User: What is the target? Here are the starting sequences.

Target: MASQEIVVTLLYPATEKFDMNYYLTSHMATVEKQFTPTGLTKWQVVKAAPDTGYSTVCHLWFKSKEAADECFASAGNIMADIPNYTDVKPVTIGGQVVGGN

Binder: QVQLQESGGGLVQPGGSLRLSCAASGSGSTLNYMGWYRQAPGKQREQVATISNDGSTNYADSVKGRFTISRDNAKNTVYLQMNSLKPEDTAVYYCNAYWVESSYSMEESWGQGTQVTVSS

Predicted starting complex, target first:
């Protein structure tokens, strides 16, 4: 794997209030439109298995740390949209991709 | 962490104007996205106006043409100019801000609110 690639993972704690349709069709559309020009290369949303403590997981791939930093520096409107689909705040983990297929 | 302090609320007659201010203090970082929200008694909090780093703004339909959001990055302050005020604008107005830490942690702060009352 390329040593520059970054993945940022957002884990939403378990909740009864997660509007998956809005998230996939509205929220992620905004993310893709806004972040792709700056270096988002892939996104993937996972419905978490029961009893994991989380309901939804989002993976965002960026071509570099600089791209991820630039995207997140302008992400205020994306963060402000969270109450429109859930009542929880995600836990965010980011890091360098160091292996894969 | 970022602390937000609103000011400028008060009692005003219909048709009048007020200018709300929200001063940010703390980390010293430029905030990514700031906004004004309001909550009237017995109602849910609603978005009034937002402004991002690049100056892009958004307004609730109920305030378009009457309210203007702006920011002064040198003072870490966001403003809401409210013109042509109506009784239905009566609410507690809250300042809100979002930023992202270097660890990609998404952070949010709210002010304590300032009362705006529009009545004769």
């Amino acid at each position: 794997m390329a040593s520059q690639e970054i993945v940022v993972t957002l884990l939403y704690p378990a909740t009864e209030k997660f509007d998956m349709n809005y998230y996939l069709t509205s929220h992620m559309a905004t993310v893709e439109k806004q972040f792709t020009p700056t270096g988002l290369t892939k996104w993937q949303v996972v419905k978490a298995a029961p009893d994991t403590g989380y309901s939804t997981v989002c993976h965002l791939w960026f071509k570099s740390k600089e791209a991820a930093d630039e995207c997140f520096a302008s992400a205020g409107n994306i963060m402000a949209d969270i109450p429109n689909y859930t009542d929880v705040k995600p836990v965010t983990i980011g890091g360098q991709v160091v292996g894969g297929n | 962490q970022v602390q937000l302090q609103e000011s400028g609320g008060g009692l005003v007659q219909p048709g009048g104007s007020l200018r709300l201010s929200c001063a940010a203090s703390g980390s010293g970082s430029t905030l990514n996205y700031m906004g004004w929200y309001r909550q009237a008694p017995g109602k849910q909090r609603e978005q009034v106006a937002t402004i991002s780093n690049d100056g892009s703004t958004n307004y609730a339909d109920s305030v378009k043409g009457r309210f203007t959001i702006s920011r002064d990055n040198a003072k870490n302050t966001v403003y809401l100019q409210m013109n042509s005020l109506k009784p239905e604008d009566t609410a507690v107005y809250y300042c809100n801000a979002y930023w992202v830490e270097s660890s990609y942690s998404m952070e949010e702060s709210w002010g304590q609110g300032t009362q705006v009352t529009v009545s004769s």

Advisor: It is EthD, an ethyl tert-butyl ether degradation protein from Helotiales, or possibly one domain of it. The binder is a nanobody, with residues numbered sequentially along the chain. Every structure and binding outcome discussed here is computed, not measured.

User: Where is the site?

Advisor: It spans the target's largely helical stretch from Lys65 to Pro83, nearby strands and an adjoining loop. Each round alters the nanobody and compares it with the parent, the best design so far.

User: What happens with arginine in place of Glu108, in CDR3?

Advisor: Predicted binding is reduced. The substitution reverses a charge, but neither the starting nanobody nor the variant docks convincingly, so there are no dependable contacts to explain the result.

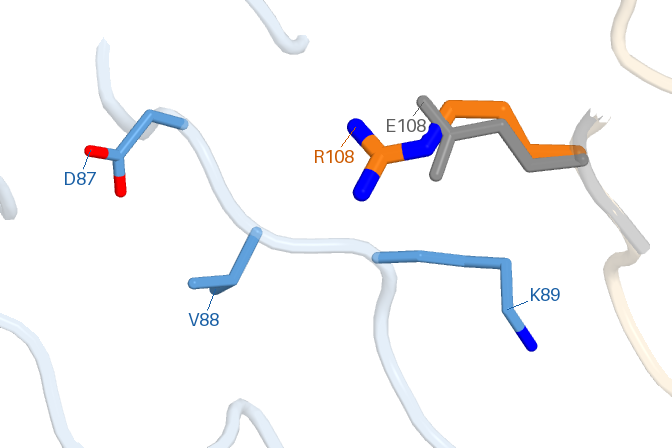
Arginine in place of Glu108 near target Asp87, Val88 and Lys89, with the parent overlaid on the new pose; old side chains are gray, new ones orange and target residues blue. Throughout, dashed lines are the polar contacts of just the one model drawn; the text counts only contacts that most of the models share.

User: And aspartate in place of Tyr104, also in CDR3?

Advisor: This is predicted to weaken binding. A large aromatic ring gives way to a short, charged side chain that is costly to bury, though the docking remains too uncertain to confirm that explanation.

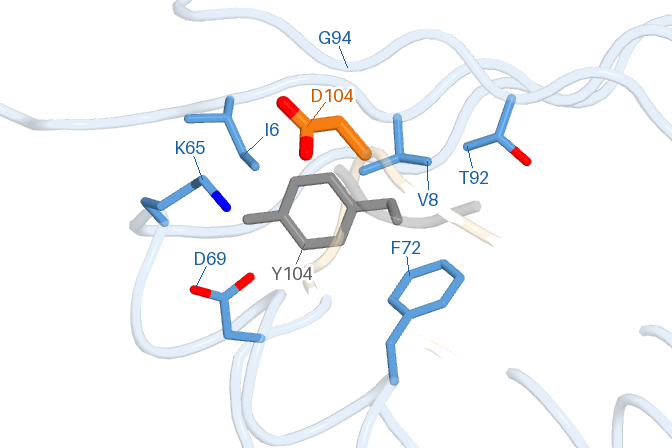
Aspartate in place of Tyr104, with target Ile6, Val8, Asp69 and Phe72.

User: What about phenylalanine in place of Asn53 in CDR2, with leucine in place of Val100 and histidine in place of Tyr104 in CDR3?

Advisor: Together they reduce predicted binding. Positions 53 and 100 gain hydrophobic bulk and 104 becomes more polar, but no reliable placement emerges.

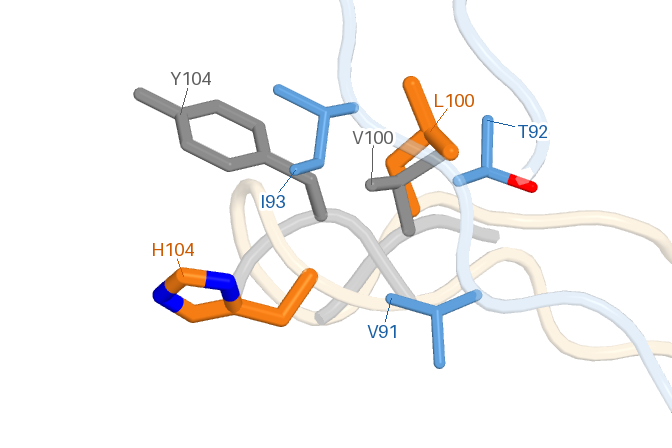
Histidine in place of Tyr104 and leucine in place of Val100 near target Val91, Thr92 and Ile93, with the parent overlaid on the new pose.

User: Serine in place of Tyr33 in CDR1, with aspartate in place of Tyr98 and phenylalanine in place of Met106 in CDR3?

Advisor: Predicted binding is reduced. Two rings are removed and another is added, and the model still cannot settle how the proteins meet.

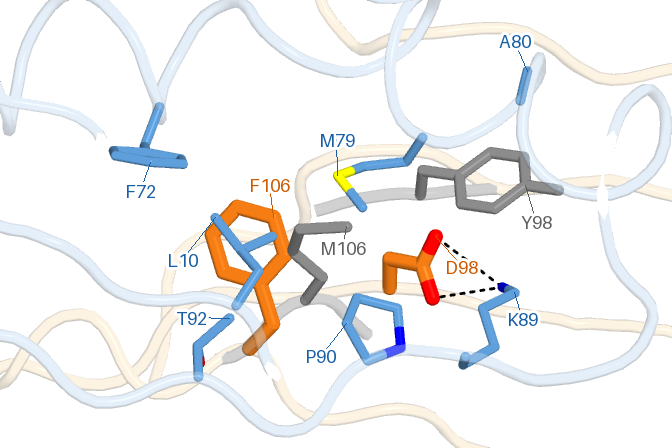
Phenylalanine in place of Met106 and aspartate in place of Tyr98, with target Phe72, Met79 and Lys89.

User: How about glycine in place of Asn53, aspartate in place of Trp99 and aspartate in place of Glu108?

Advisor: The combination is predicted to weaken binding. It makes CDR2 more flexible and CDR3 more acidic, with no trustworthy interface to show which matters.

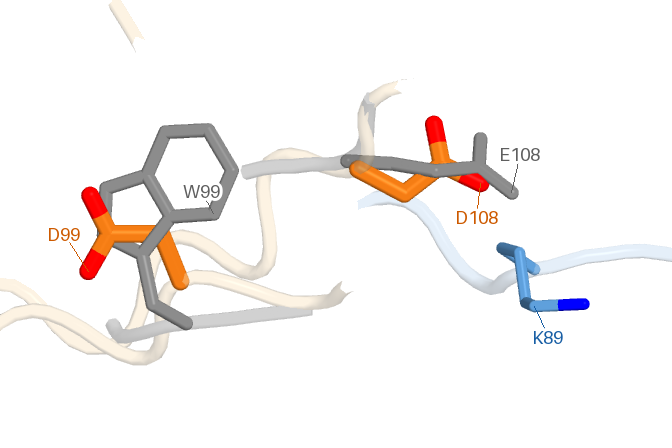
Aspartate in place of both Glu108 and Trp99 near target Lys89, with the parent overlaid on the new pose.

User: Phenylalanine in place of Tyr33, histidine in place of Tyr98 and isoleucine in place of Tyr104?

Advisor: These reduce predicted binding. All three positions lose a hydroxyl, and 104 loses its ring, but the uncertain docking leaves the cause open.

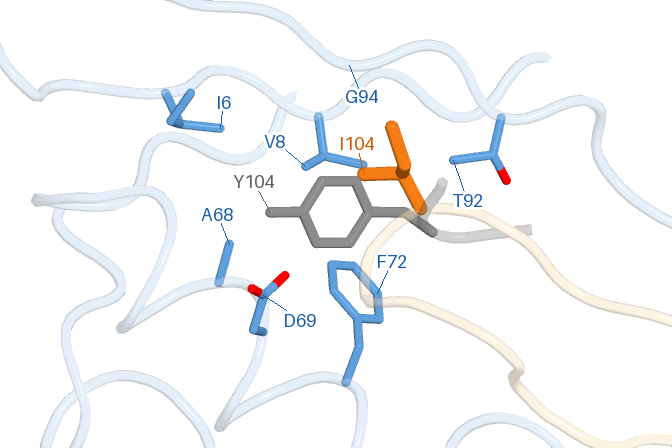
Isoleucine in place of Tyr104, with target Ile6, Val8, Ala68 and Phe72.

User: What of leucine in place of Tyr104, threonine in place of Ser105 and phenylalanine in place of Met106?

Advisor: Predicted binding is reduced. Rearranging the hydrophobic bulk of CDR3 yields no convincing complex, so the starting design remains the parent.

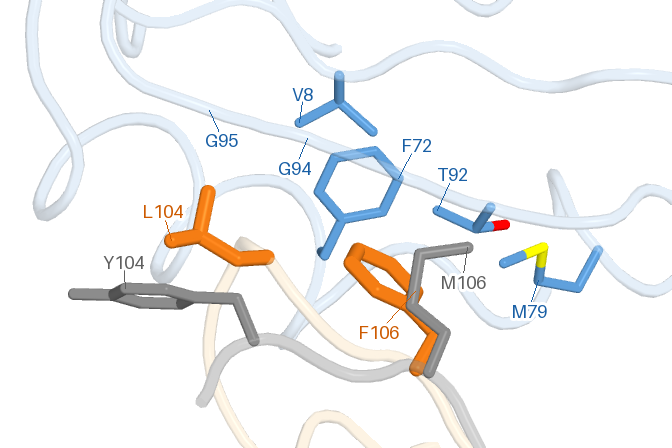
Leucine in place of Tyr104 and phenylalanine in place of Met106 near target Val8, Phe72 and Met79, with the parent overlaid on the new pose.

User: And asparagine in place of Tyr98?

Advisor: Predicted binding is greatly improved, and this becomes the parent. The nanobody now docks in a well-defined way, with Asn98 hydrogen bonding to target Lys89. A compact amide can accept a hydrogen bond from lysine, and it probably fits where tyrosine is too bulky. Around it, the binder's Tyr33 rests on target Met79 and Ala80, and its Glu108 forms a salt bridge with Lys89.

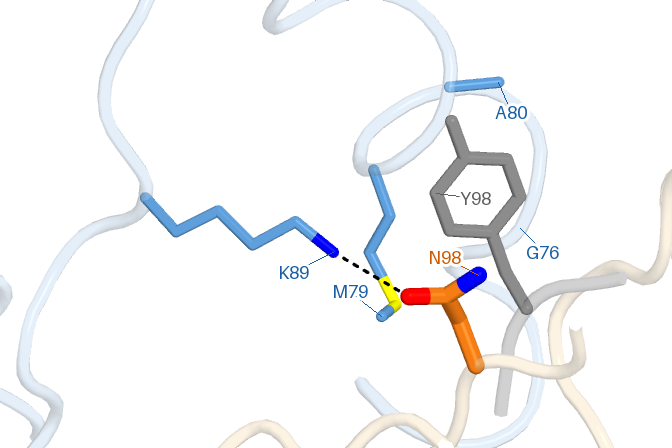
Asparagine in place of Tyr98, with target Gly76, Met79, Ala80 and Lys89.

User: What comes of arginine in place of Tyr33, asparagine in place of Val100 and arginine in place of Glu108?

Advisor: They are predicted to weaken binding sharply, and the defined docking disappears. In the parent, Tyr33 covers target Met79 and Ala80, Val100 touches Phe72 and Met79, and Glu108 pairs with Lys89. Polar groups probably suit those hydrophobic surfaces poorly, and Arg108 could repel the lysine, but these effects cannot be separated.

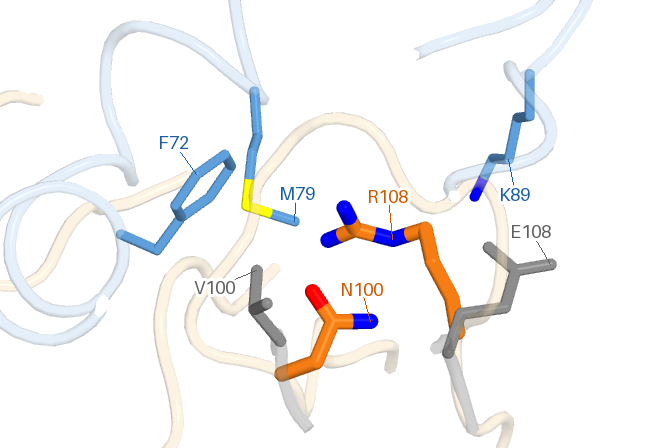
Arginine in place of Glu108 and asparagine in place of Val100 near target Phe72, Met79 and Lys89, with the variant overlaid on the parent's pose.

User: Alanine in place of Ser103, in CDR3?

Advisor: Predicted binding is reduced. Ser103 only grazes target Gly94, whereas Ala103 lies against Ala68, Asp69 and Phe72 and makes a backbone hydrogen bond to Asp69.

Neighboring binder residues shift too. Tyr104 gains target Lys65 and Gly95 but loses Ala68 and its hydrogen bond to Asp69, while Met106 gains Phe72 and Val100 leaves Met79. This mix of gains and losses does not clearly explain the decline.

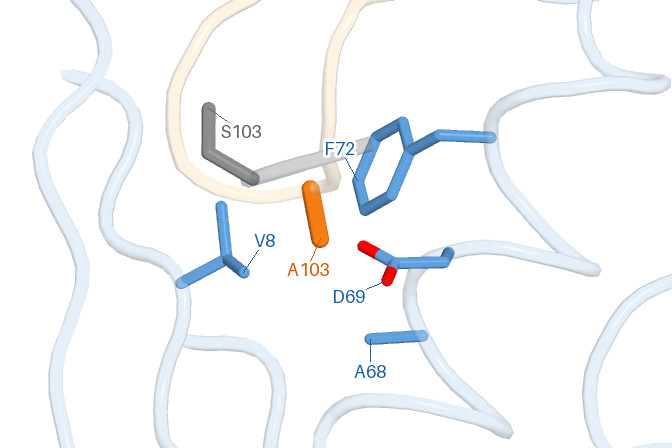
Alanine in place of Ser103 near target Val8, Ala68, Asp69 and Phe72, with the parent overlaid on the new pose.

User: Isoleucine in place of Asn32, in CDR1?

Advisor: That is predicted to weaken binding greatly. Asn32 hydrogen bonds to the backbone of target Phe72 and touches Met79, while the variant has no dependable docking. Isoleucine's side chain cannot hydrogen bond, so the likely lesson is that this position needs a polar partner for the target's backbone, despite the hydrophobic residues nearby.

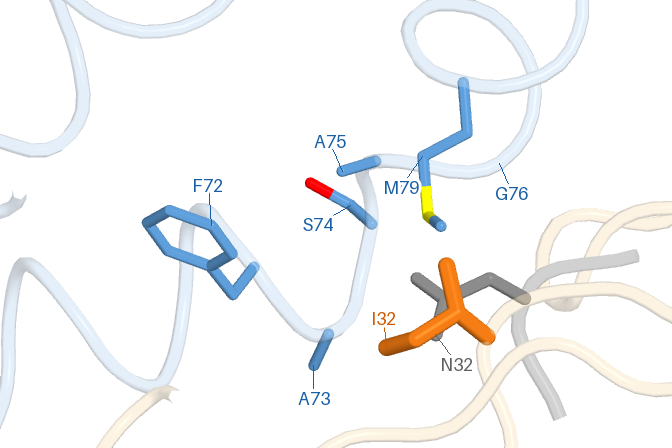
Isoleucine in place of Asn32, with target Phe72, Ala73, Gly76 and Met79.

User: Leucine in place of Tyr33, alanine in place of Val100 and phenylalanine in place of Tyr104?

Advisor: This set is predicted to strengthen binding greatly, and all three are carried forward. Leu33 keeps the contact with target Met79 and Ala80, while Ala100 keeps Phe72 but lets go of Met79. Phe104 retains Ile6, Val8 and Gly94 and adds Lys65 and Gly95, giving up tyrosine's contacts with Ala68 and Phe72 and its hydrogen bond to Asp69.

Elsewhere, the binder's Asn32 adds a hydrogen bond to the backbone of target Ala73, Ser103 gains Ala68 and a backbone hydrogen bond to Asp69, and Met106 leaves Pro90. Smaller, nonpolar side chains may let the loops settle closer, though no single substitution can take the credit.

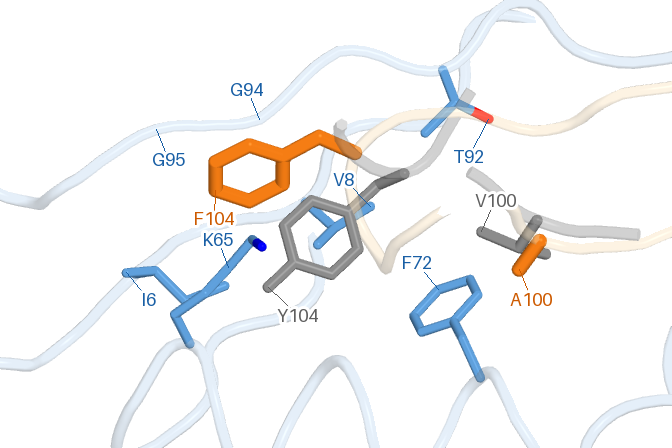
Phenylalanine in place of Tyr104 and alanine in place of Val100, with target Ile6, Val8, Phe72 and Gly94.

User: What about phenylalanine in place of Asn98?

Advisor: Predicted binding is greatly reduced. The ring touches target Met79, Ile82, Lys89 and Pro90, but the hydrogen bond to Lys89 is gone. The binder's Asn32 also loses its bond to Ala73, and Ser52 in CDR2 loses contact with Gly76. Given the result with tyrosine here, a large ring probably props the other loops away from the target.

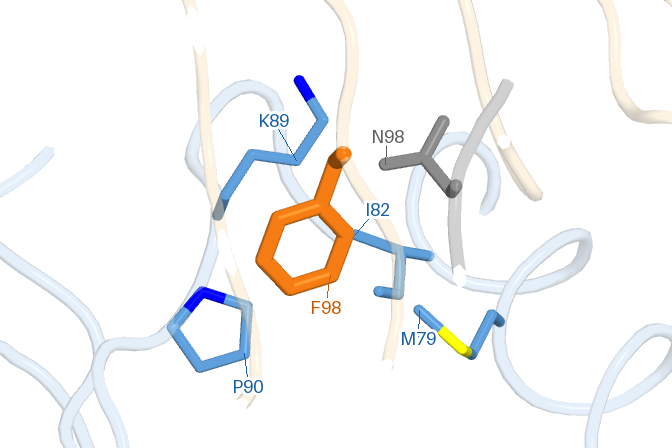
Phenylalanine in place of Asn98, with target Met79, Ile82, Lys89 and Pro90.

User: Aspartate in place of Asn53, asparagine in place of Ser102 and leucine in place of Met106?

Advisor: Predicted binding is improved, making this the new parent. Asn53 hydrogen bonds to the backbone of target Ala73; Asp53 instead touches Ser74 and bonds to the backbone of Gly76, as binder Ser52 now does too. Carboxylates are good acceptors for backbone NH groups, which may explain the fit.

In CDR3, Asn102 only skims target Lys65 and Asp69, as serine does, and Leu106 keeps Phe72 while dropping Met79 and Thr92. The CDR2 bonds are a plausible source of the gain, but are not tested separately.

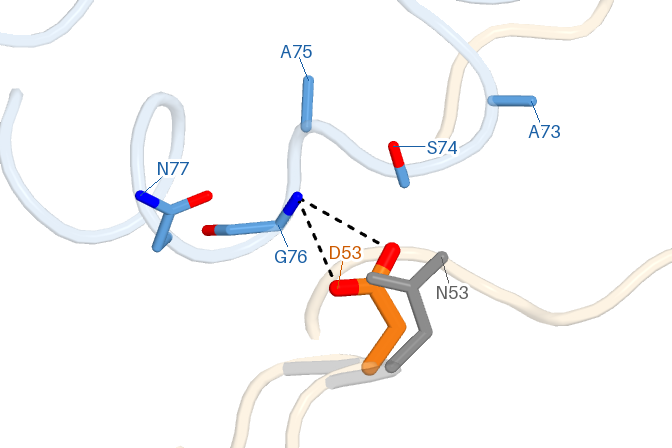
Aspartate in place of Asn53, with target Ala73, Ser74, Gly76 and Asn77.

User: Proline in place of Asp53, methionine in place of Asn98 and tyrosine in place of Phe104?

Advisor: Predicted binding is sharply reduced, and the docking becomes unreliable. Proline and methionine lack the polar groups that engage target Gly76 and Lys89, and tyrosine adds a hydroxyl to the ring beside Ile6 and Val8. Since an earlier parent docks with Tyr104, that hydroxyl alone seems an unlikely explanation.

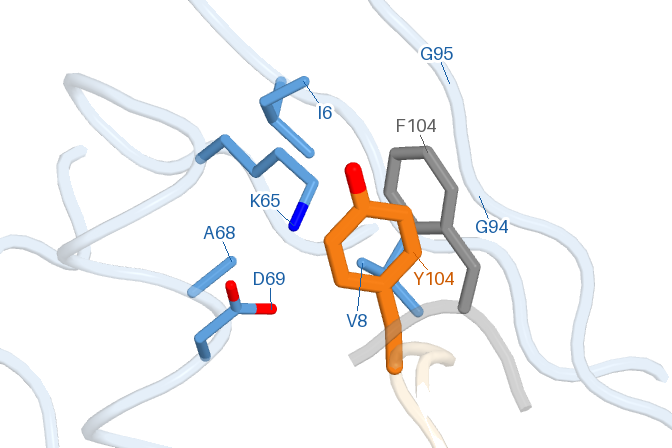
Tyrosine in place of Phe104, with target Ile6, Val8, Lys65 and Asp69.

User: Serine in place of Asn32, threonine in place of Asp53 and glycine in place of Asn102?

Advisor: These are predicted to weaken binding greatly, leaving no credible complex. The parent's Asn32 bonds to the backbone of target Phe72 and Ala73, and Asp53 to that of Gly76. Serine and threonine are polar but may be too short to do the same. Position 102 has little contact to lose, although glycine could loosen CDR3.

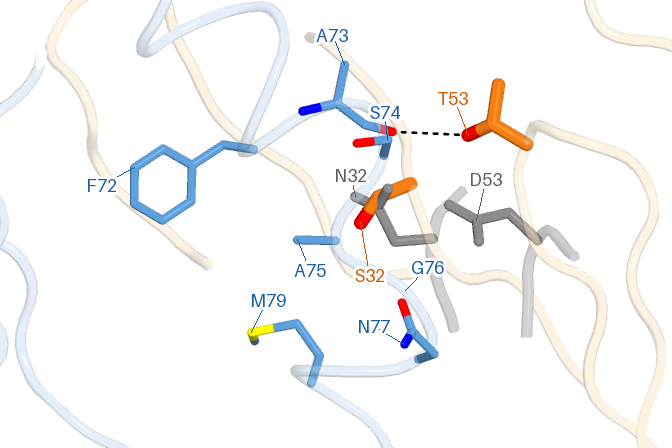
Serine in place of Asn32 and threonine in place of Asp53, with target Phe72, Ala73, Ser74 and Gly76.

User: Glycine in place of Ala100, arginine in place of Asn102 and isoleucine in place of Phe104?

Advisor: Predicted binding is greatly reduced, and the nanobody's placement becomes uncertain. Glycine removes the methyl group facing target Phe72, and arginine brings positive charge near Lys65 and Asp69. Branched isoleucine may also fail to mimic a flat ring lying over Val8, Gly94 and Gly95. Any of these could contribute.

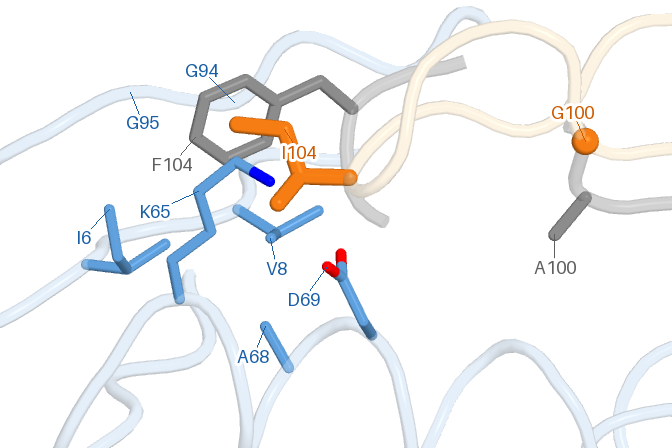
Isoleucine in place of Phe104 and glycine in place of Ala100, with target Ile6, Val8, Gly94 and Gly95.

User: Aspartate in place of Ser103, asparagine in place of Leu106 and asparagine in place of Glu108?

Advisor: Together they are predicted to weaken binding greatly, and the nanobody docks differently. The parent's Ser103 nestles against target Ala68, Asp69 and Phe72, bonding to Asp69 through both backbone and side chain. Asp103 instead forms a salt bridge with Lys65, but sits near the like charge of Asp69.

Asn106 swaps leucine's hydrophobic contact with target Phe72 for a hydrogen bond to its backbone and contacts with Ala75 and Met79. Asn108 merely brushes Met79 and Lys89, losing the salt bridge. The new polar contacts apparently do not repay the losses.

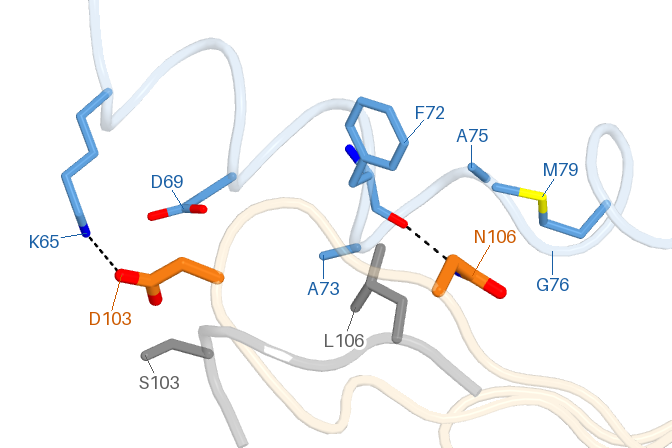
Aspartate in place of Ser103 and asparagine in place of Leu106 near target Lys65, Asp69, Phe72 and Met79, with the parent overlaid on the new pose.

User: Which design is best overall?

Advisor: The one carrying Leu33, Asp53, Asn98, Ala100, Asn102, Phe104 and Leu106. Its predicted binding is greatly improved over the start, and its interface is modelled with confidence.

Final sequence: QVQLQESGGGLVQPGGSLRLSCAASGSGSTLNLMGWYRQAPGKQREQVATISDDGSTNYADSVKGRFTISRDNAKNTVYLQMNSLKPEDTAVYYCNANWAENSFSLEESWGQGTQVTVSS

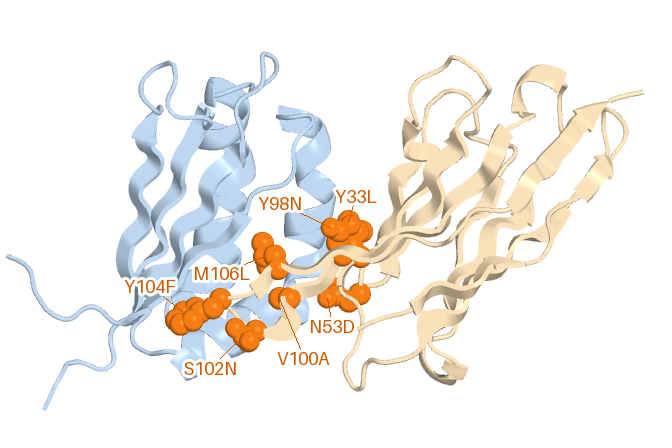
The whole final complex, with the target pale blue, the binder pale orange and side chains that differ from the start shown as orange spheres.

User: So what does this target want from a binder?

Advisor: The predictions favor compact polar side chains at well-defined anchor points. The clearest are binder Asn98, facing target Lys89, and Asn32, facing the backbone of Phe72 and Ala73; both are supported by single substitutions. Ser52 and Asp53 engage the backbone of Gly76, Ser103 bonds to Asp69, and acidic Glu108 pairs with Lys89.

Between those anchors, they favor modest hydrophobic groups: binder Leu33 on target Met79 and Ala80, and Ala100 and Leu106 on Phe72. The flat ring of Phe104 covers the strand surface at Ile6, Val8, Gly94 and Gly95. These preferences are less certain because the substitutions come in combinations.

The predictions argue against large rings at binder position 98, isoleucine at 32 and alanine at 103. More tentatively, they discourage polar replacements for the hydrophobic contacts and like charges facing target Asp69 or Lys89.